# Editing a minibinder against GlcG

The starting design is an 89-residue minibinder directed at the GlcG protein.

Target sequence: MQTTLNLGEAEARLAIDACVHALKTRGKAGVVAVGDSHGELLALWRTDGCALPPIVIAQNKVYTAARVRGPSGDLGRAAQIDGSDVHYHGDARYVGWDGGAPVIYNGQCIGAVAVSGLSGVEDLEIAHIGITAILNSLDA

Starting binder sequence: MSKLERNFQQTLLFGKNAKSKFKYVKKEGKFTKKAKKKLIKQFNFVFKNFAKLAKEDKKEYKKLYKKYKKDVEALKKAYKEVLSKEPNN

Co-folded model of the target and the binder:
């Protein structure tokens, strides 16, 4: 028997709020996704003015980051180096673009946050802001 | 594990991602002017976050720096190399 620690809806709301605030402060539009340790969706937020492709892409970045327990763009770069493809996992929900990162709590992946709609670096910066809001909320 | 250590580990993850990207673009001959600018931006964000953690608790930060010294020094080395390396076009 095995248990896993997961983000809940409260943590997902904190990350959404922090990321959306950062997007608005920067005058940017984007999609923010939050998932649990399995990469299953807890929350999705699309700001006004964002293009449509980021809707699915943000979710796929969360899925990827949680499943591989690492930044989503690292998977894509590893595949390129090996002459492989991220879709060789047999799962269309994988994406090899930057913007998704796992939430690491005491060495364990408990979920993931992703942003899409900006450059890969900006997506990751805002995702990090959401992850920080989660981690700061978890002090007992 | 303290809140500061969790944020320190998360900042390391973001930095290791930047280092991995730099390794990739070097290996693939893709260290363009654009790639260099993006890497500098990400490393700046990483070290800005480390500085923020140091301001929050200087004593604990010094402890964490010692604990993760190998990783942090590897990130500093990678950042210095990004700054000095001539991009290819």
């Amino acid at each position: 028997m095995q248990t896993t620690l997961n983000l809940g809806e409260a943590e997902a709301r904190l990350a959404i709020d922090a990321c959306v605030h950062a997007l608005k402060t920067r005058g940017k539009a984007g999609v923010v996704a939050v998932g649990d340790s399995h990469g299953e969706l807890l929350a999705l937020w699309r700001t006004d003015g964002c293009a449509l492709p980021p809707i699915v892409i943000a979710q796929n970045k969360v899925y990827t980051a949680a499943r591989v327990r690492g930044p989503s763009g690292d998977l894509g770069r590893a595949a390129q180096i090996d002459g492989s493809d991220v879709h060789y996992h047999g799962d269309a929900r994988y994406v090899g673009w930057d913007g998704g990162a796992p939430v690491i709590y005491n060495g364990q992946c408990i979920g993931a946050v992703a942003v899409s709609g900006l450059s890969g670096v900006e997506d990751l910066e805002i995702a990090h802001i959401g992850i920080t809001a989660i981690l700061n909320s978890l002090d007992a | 594990m303290s809140k500061l250590e969790r944020n320190f580990q998360q900042t390391l993850l973001f930095g290791k991602n930047a280092k991995s990207k730099f390794k990739y673009v070097k290996k693939e001959g893709k260290f363009t002017k654009k790639a260099k600018k993006k890497l500098i931006k990400q490393f700046n964000f990483v070290f800005k976050n480390f500085a923020k953690l140091a301001k929050e608790d200087k004593k604990e930060y010094k402890k964490l720096y010692k604990k993760y010294k190998k990783d942090v020094e590897a990130l500093k080395k990678a950042y210095k190399e990004v700054l000095s390396k001539e991009p290819n076009n």

All structures and binding effects here are computed estimates that would need testing at the bench.

The binder's first helix lies along the target. At one end, binder R6, N7 and Q10 hydrogen-bond to a target strand and the neighboring loop and helix. In the middle, binder L13 and F14 cover target P71, P102, L124 and E125. Farther along, binder N17, S20, K21 and Y24 meet a largely polar patch around target D74, R77 and D98. The second helix adds K38, K41 and F45, facing the target helix from V121 to H128.

Each trial edits the binder and is compared with the parent sequence, the best design up to that point.

## Q10E/S20A

In silico, Q10E/S20A should sharply lower affinity. In the parent sequence, binder Q10 hydrogen-bonds to the backbone of target P102 and I104, and S20 to target D74. The variant has no reliable pose. Glutamate may fit poorly because it cannot donate those backbone bonds, though S20A could contribute.

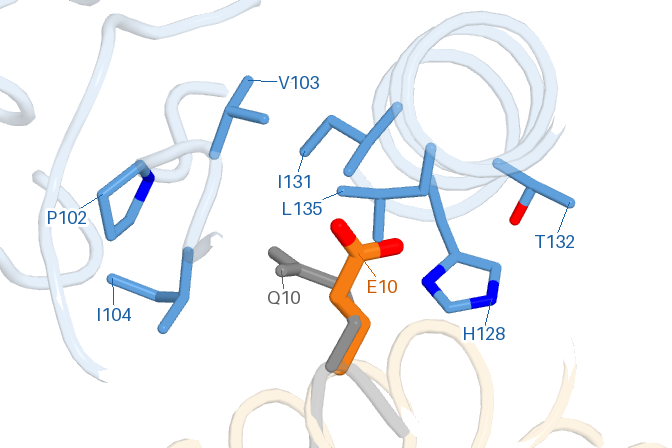
Q10E overlaid on the parent pose near target P102 and I104, with the old side chain gray, the new one orange and target residues blue. Here and below, any dashes link polar atoms that lie close in one sampled model; the text follows the consensus of the predictions, so the two can differ.

## R6Y/K41R

Variant R6Y/K41R is modelled as a severely compromised binder. Binder R6 hydrogen-bonds to target Y105 and N106 and pairs with D139, while K41 pairs with target E122. Arginine keeps the charge at 41, whereas tyrosine brings a rigid ring to 6, but without a dependable pose the cause stays open.

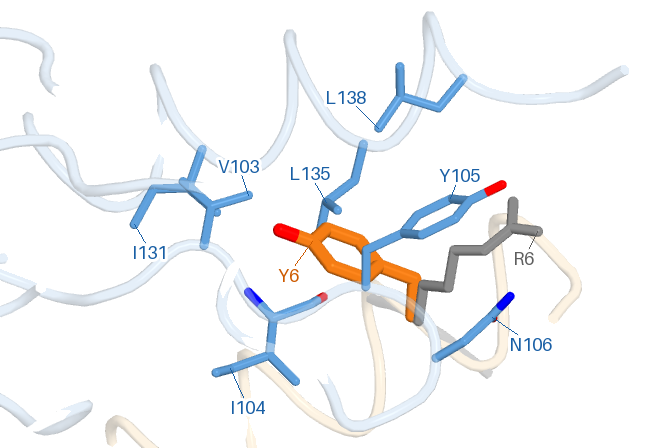
R6Y overlaid on the parent pose near target Y105, N106 and L135.

## N7L/E28M

The predicted binding outcome for N7L/E28M is a gain. Position 7 trades a hydrogen bond with target N136 for contact with target T132 and L135, a plausible benefit of covering nonpolar surface. M28 only grazes target Q80, where E28 had no lasting contact, and binder K41 gains a salt bridge to target E125. Both edits enter the parent sequence.

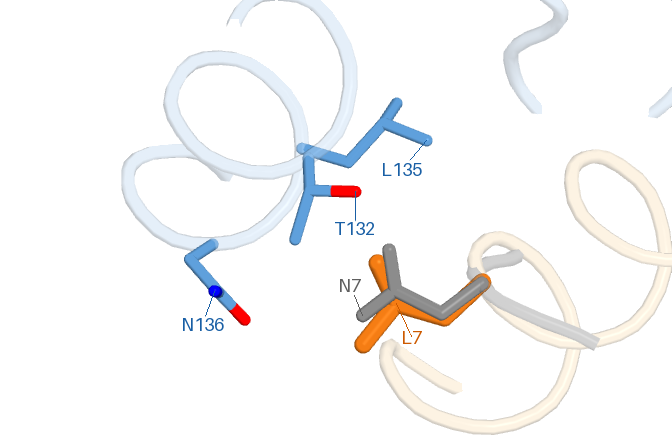
N7L beside target T132, L135 and N136.

## Q10M/M28N

For the Q10M/M28N variant, computed affinity declines steeply. Methionine touches target I104, I131 and L135 but cannot make glutamine's backbone hydrogen bonds, suggesting that nonpolar contact alone is insufficient here. N28 also gives up the light touch on target Q80, and binder K41 loses its bridge to target E125.

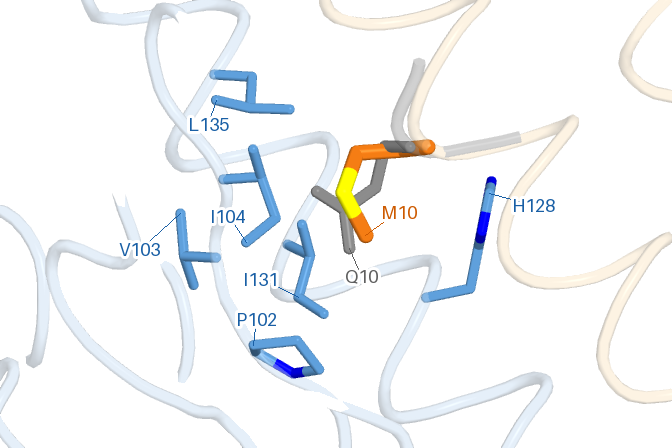
Q10M among target P102, I104, I131 and L135.

## R6A/Q10N

The R6A/Q10N variant is predicted to be a better binder than the parent sequence. A6 gives up arginine's bonds to target N106 and D139 and sits against target Y105 and L135. The shorter N10 keeps the backbone bond to target I104 but leaves P102 and H128. Smaller side chains may let the helix seat more comfortably. Both edits are carried forward.

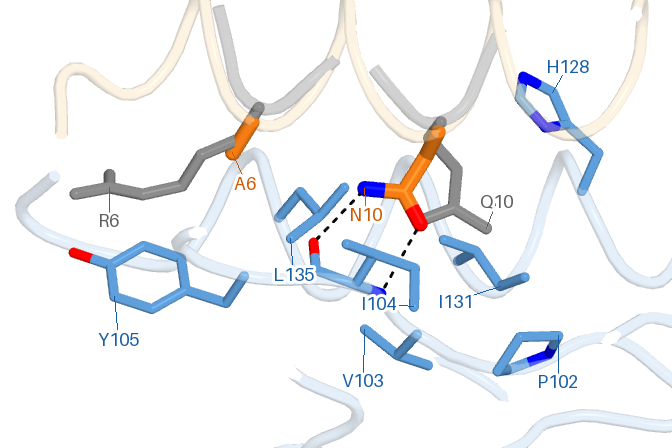
Q10N and R6A near target I104, Y105 and L135.

## N10Q/T11Y

In silico, N10Q/T11Y should greatly weaken binding. Glutamine regains the backbone bond to target P102, and Y11 bonds to target T132, where threonine only brushed H128. However, binder K3, K41 and F45 lose contacts with target N136, V121 and H128, respectively. The added bulk may shift the binder enough to outweigh the new bonds.

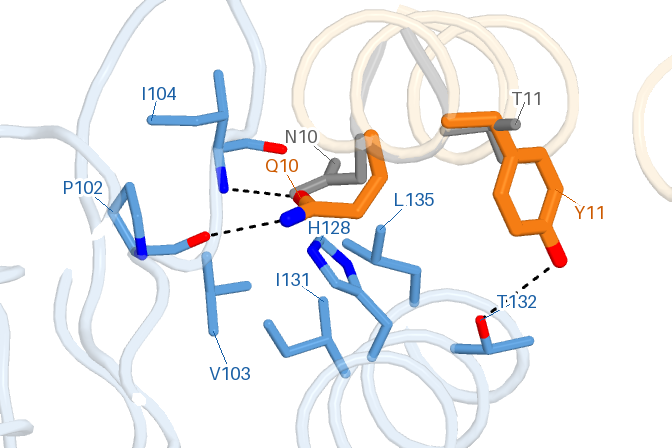
N10Q and T11Y near target P102, I104, H128 and T132.

## L7D/Q42N

Variant L7D/Q42N behaves in the model as a much poorer binder. No convincing pose emerges. Aspartate puts a charge where leucine covered target T132 and L135, which is probably costly, while Q42N shortens a second-helix side chain that touched target V121.

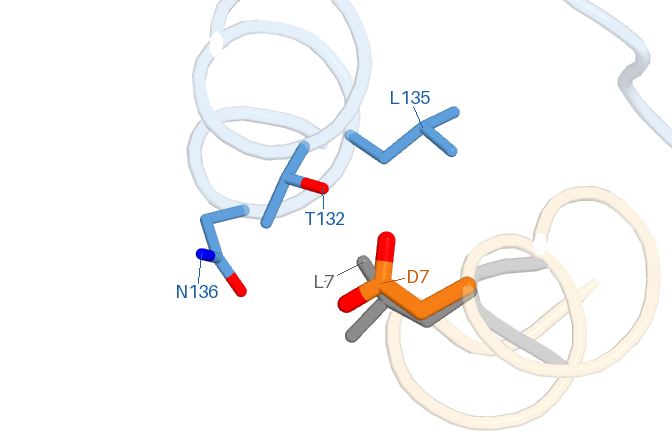
L7D overlaid on the parent pose beside target T132, L135 and N136.

## N10F/F45H

The computed outcome for N10F/F45H is a heavy loss. The variant cannot be placed reliably. Phenylalanine has no way to replace the bond from N10 to the target I104 backbone and may crowd the site. Histidine also makes the ring facing target E125 and H128 more polar.

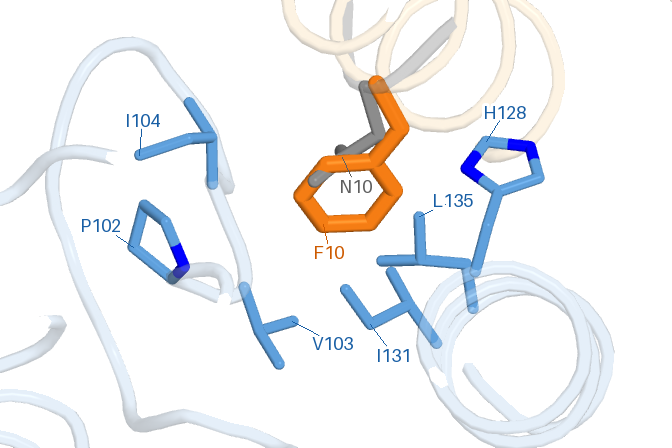
N10F overlaid on the parent pose near target I104, I131 and L135.

## N10A/F14V

For N10A/F14V, predicted affinity falls a long way. Alanine removes the amide that bonds to target I104, and valine replaces the ring covering target L124 and E125. The pose is uncertain, and either missing group could be responsible.

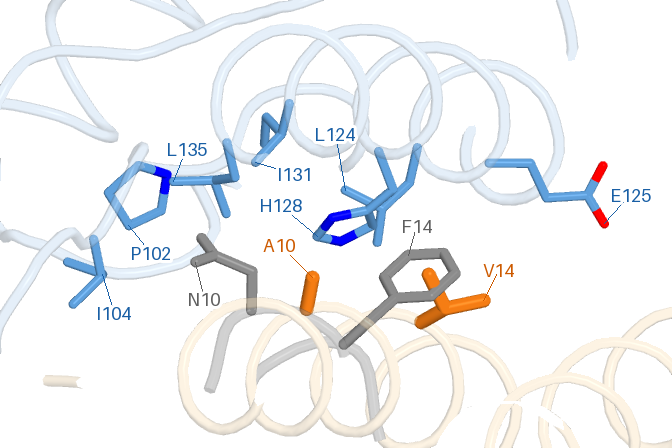
N10A and F14V near target I104, L124 and E125.

## K21D/Y24F

The K21D/Y24F variant is expected to bind about as well as the parent sequence, which is retained. D21 turns a salt bridge with target D98 into a like-charge approach, though it still touches target R77. F24 loses a hydrogen bond to target Q80 but stays against R77, Q80 and I81. New contacts, including a bond from binder N17 to target D98, may compensate.

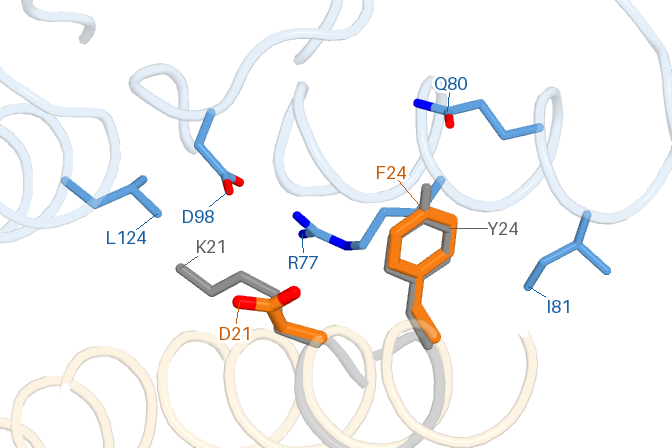
Y24F and K21D near target R77, Q80, I81 and D98.

## M1I/L7F

In silico, M1I/L7F should reduce affinity substantially. I1 keeps methionine's contacts with target Y105 and N106, and F7 adds target N136 to those of leucine. Binder K3 gains target L138, while K41 leaves target V121. The local contacts do not explain the drop, although the larger ring may displace the binder.

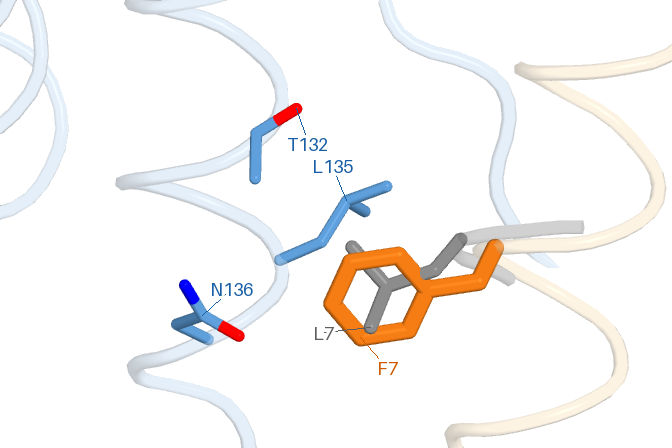
L7F beside target T132, L135 and N136.

## N10Q/L13Q

Variant N10Q/L13Q is modelled as a far weaker binder. Q10 bonds to target H128 and the P102 backbone, abandoning I104. Q13 keeps target P102 but loses P71, and binder K41 loses target V121 and E125. A polar side chain probably suits the prolines less well than leucine, but N10Q has now appeared in two large predicted losses.

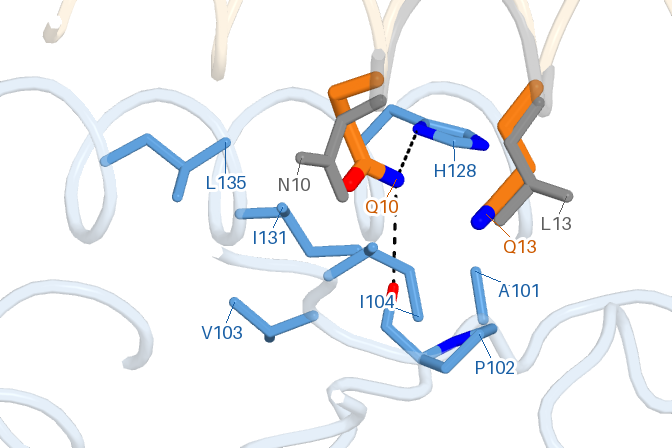
N10Q and L13Q near target P102, I104 and H128.

## S20R/Q42L

Against the parent sequence, the predicted outcome for S20R/Q42L is a gain. Serine only skims target D74 in the parent, whereas arginine lies against it and forms a salt bridge. L42 keeps the contact with target V121, now with a nonpolar side chain, and binder N17 switches its bond from target D74 to R77. Either edit could help, and both are kept.

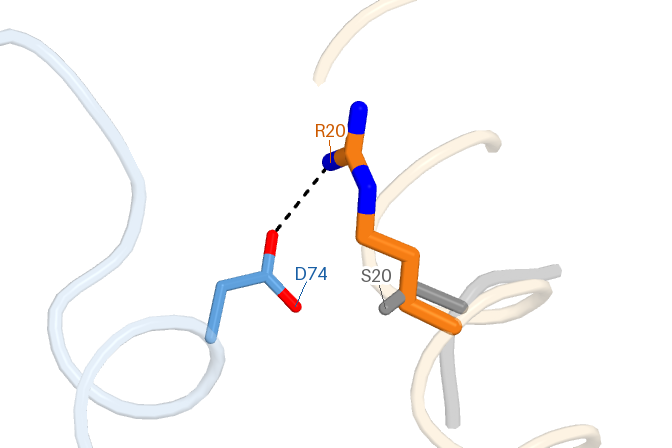
S20R beside target D74.

## K21R/Y24F

For K21R/Y24F, computed affinity declines. R21 keeps the salt bridge to target D98 and stays near the like-charged target R77, but no longer rests against it. F24 preserves tyrosine's contacts, while binder N17 returns from target R77 to D74. Since Y24F was tolerated alongside K21D in an earlier parent, arginine is the likelier cause.

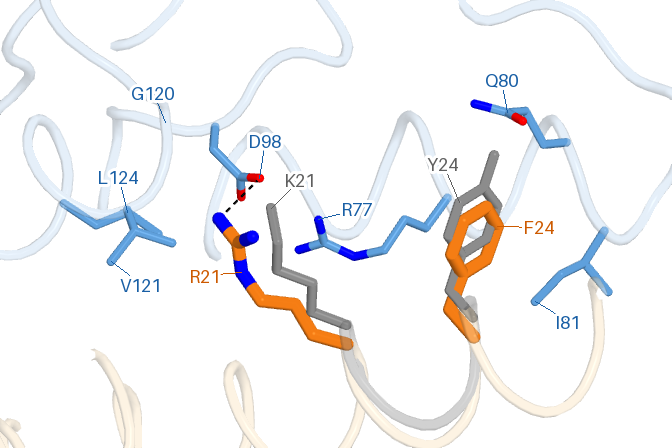
Y24F and K21R near target R77, Q80, I81 and D98.

## L13I/K21R

The L13I/K21R variant is predicted to bind less well than the parent sequence. I13 keeps target P71 but exchanges P102 for I104, and R21 retains lysine's contacts. Binder N17 again leaves target R77, and K38 loses target V121. The recurring shift suggests that arginine at 21 disturbs this patch, though isoleucine's branched shape may also matter.

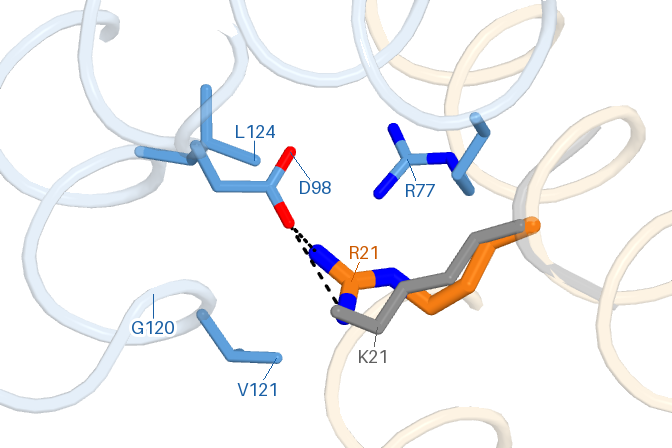
K21R near target R77 and D98.

## K21S/Y24H

In silico, K21S/Y24H should lower affinity. Serine still touches target R77 but loses the salt bridge to D98. H24 bonds to target Q80 and stays against R77 and I81. K21D also lacked that bridge with no net predicted cost, so the smaller, more polar ring at 24 may matter here.

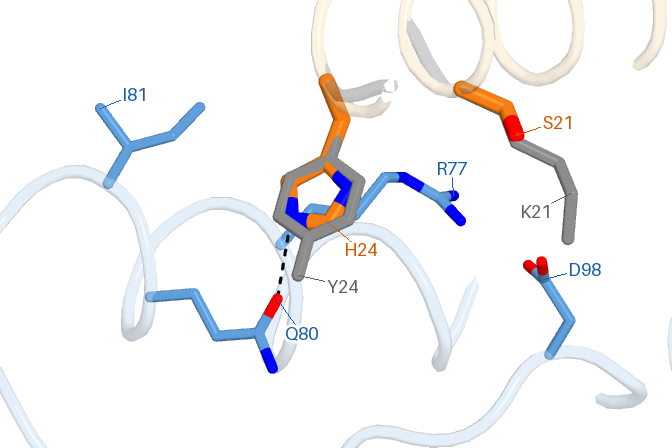
Y24H and K21S near target R77, Q80, I81 and D98.

## F45Y/N49H

Variant F45Y/N49H is modelled as a compromised binder. Y45 keeps phenylalanine's contacts and adds hydrogen bonds to target H128 and the E125 backbone. H49 settles against target H128, which asparagine hardly reached. The contacts do not account for the loss, though stripping water from polar groups can cost more than new bonds repay.

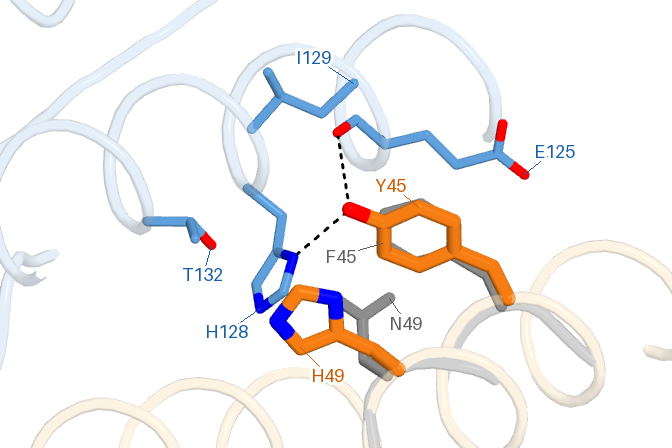
F45Y and N49H near target E125 and H128.

## R20A/L42A

The computed outcome for R20A/L42A is a wash, and the parent sequence stands. The alanines scarcely reach target D74 and V121, and the salt bridge at 20 disappears. Binder T11 and K3 gain hydrogen bonds to target H128 and N136, which may compensate. This weakens the case that the bridge or the leucine contact explains the predicted gain from S20R/Q42L.

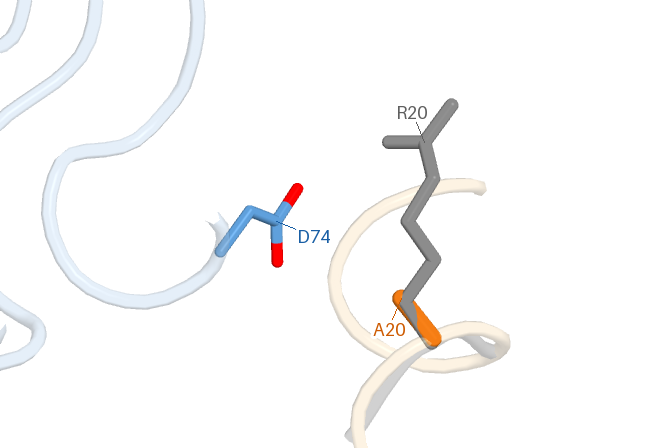
R20A beside target D74.

## M1L/Y24L

For M1L/Y24L, predicted affinity drops sharply. L1 leaves target Y105 and N106 and only brushes A140. L24 keeps target R77 and I81 but loses Q80. Nearby, binder N17 and K21 lose contacts with target R77, and K27 with target I81. Both ends of the first helix appear to loosen, so neither edit can be singled out.

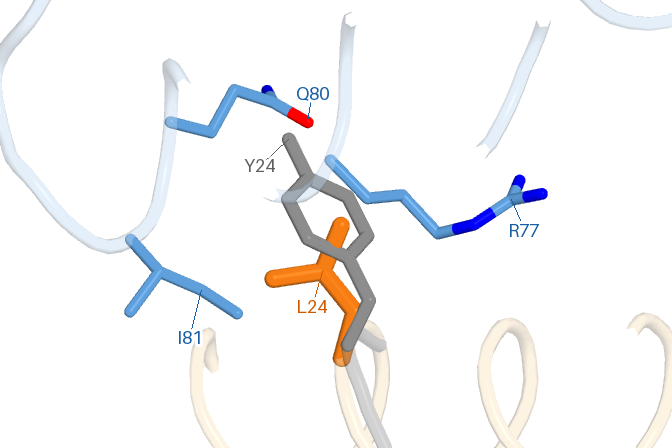
Y24L near target R77, Q80 and I81.

## The resulting design

The best design overall comes from the S20R/Q42L trial and carries R6A/N7L/Q10N/S20R/E28M/Q42L. It is predicted to bind far better than the starting design, with a confidently modelled interface.

Final binder sequence: MSKLEALFQNTLLFGKNAKRKFKYVKKMGKFTKKAKKKLIKLFNFVFKNFAKLAKEDKKEYKKLYKKYKKDVEALKKAYKEVLSKEPNN

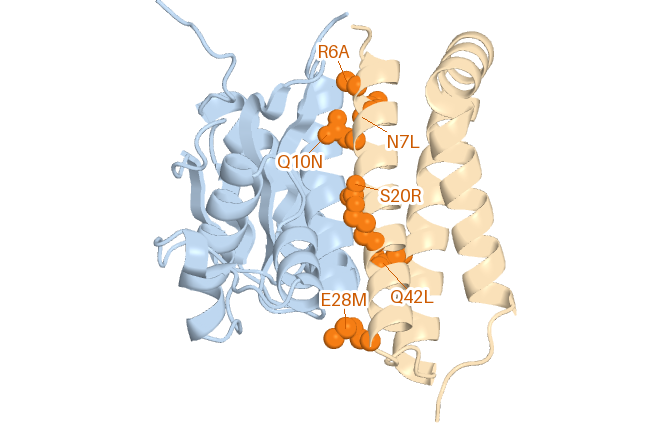
The final complex, with the target pale blue, the binder pale orange and side chains that differ from the start shown as orange spheres.

## What GlcG wants from a binder

Because every trial changes two residues, these preferences are inferences. The predictions favor a compact amide at binder position 10, bonded to the target I104 backbone and nestled against I131 and L135. Asparagine fares best, and every variant with a charged or nonpolar residue there fares much worse. Nearby, they favor alanine at 6 and leucine at 7 around target L135, and disfavor variants with aromatic rings at either position or aspartate at 7.

Along the rest of the interface, the predictions favor retaining M1 against target Y105 and N106, L13 against the target prolines, and F14 and F45 against the target helix bearing E125 and H128. Position 24 appears to suit tyrosine or phenylalanine, spanning target R77, Q80 and I81, better than histidine or leucine.

Positions 20 and 42 look permissive, and the salt bridges to target D74 and D98 appear replaceable, although both variants with arginine at 21 fare worse. Overall, the predictions favor a close fit with well-sized side chains over added bulk or extra hydrogen bonds that come at the expense of contacts elsewhere.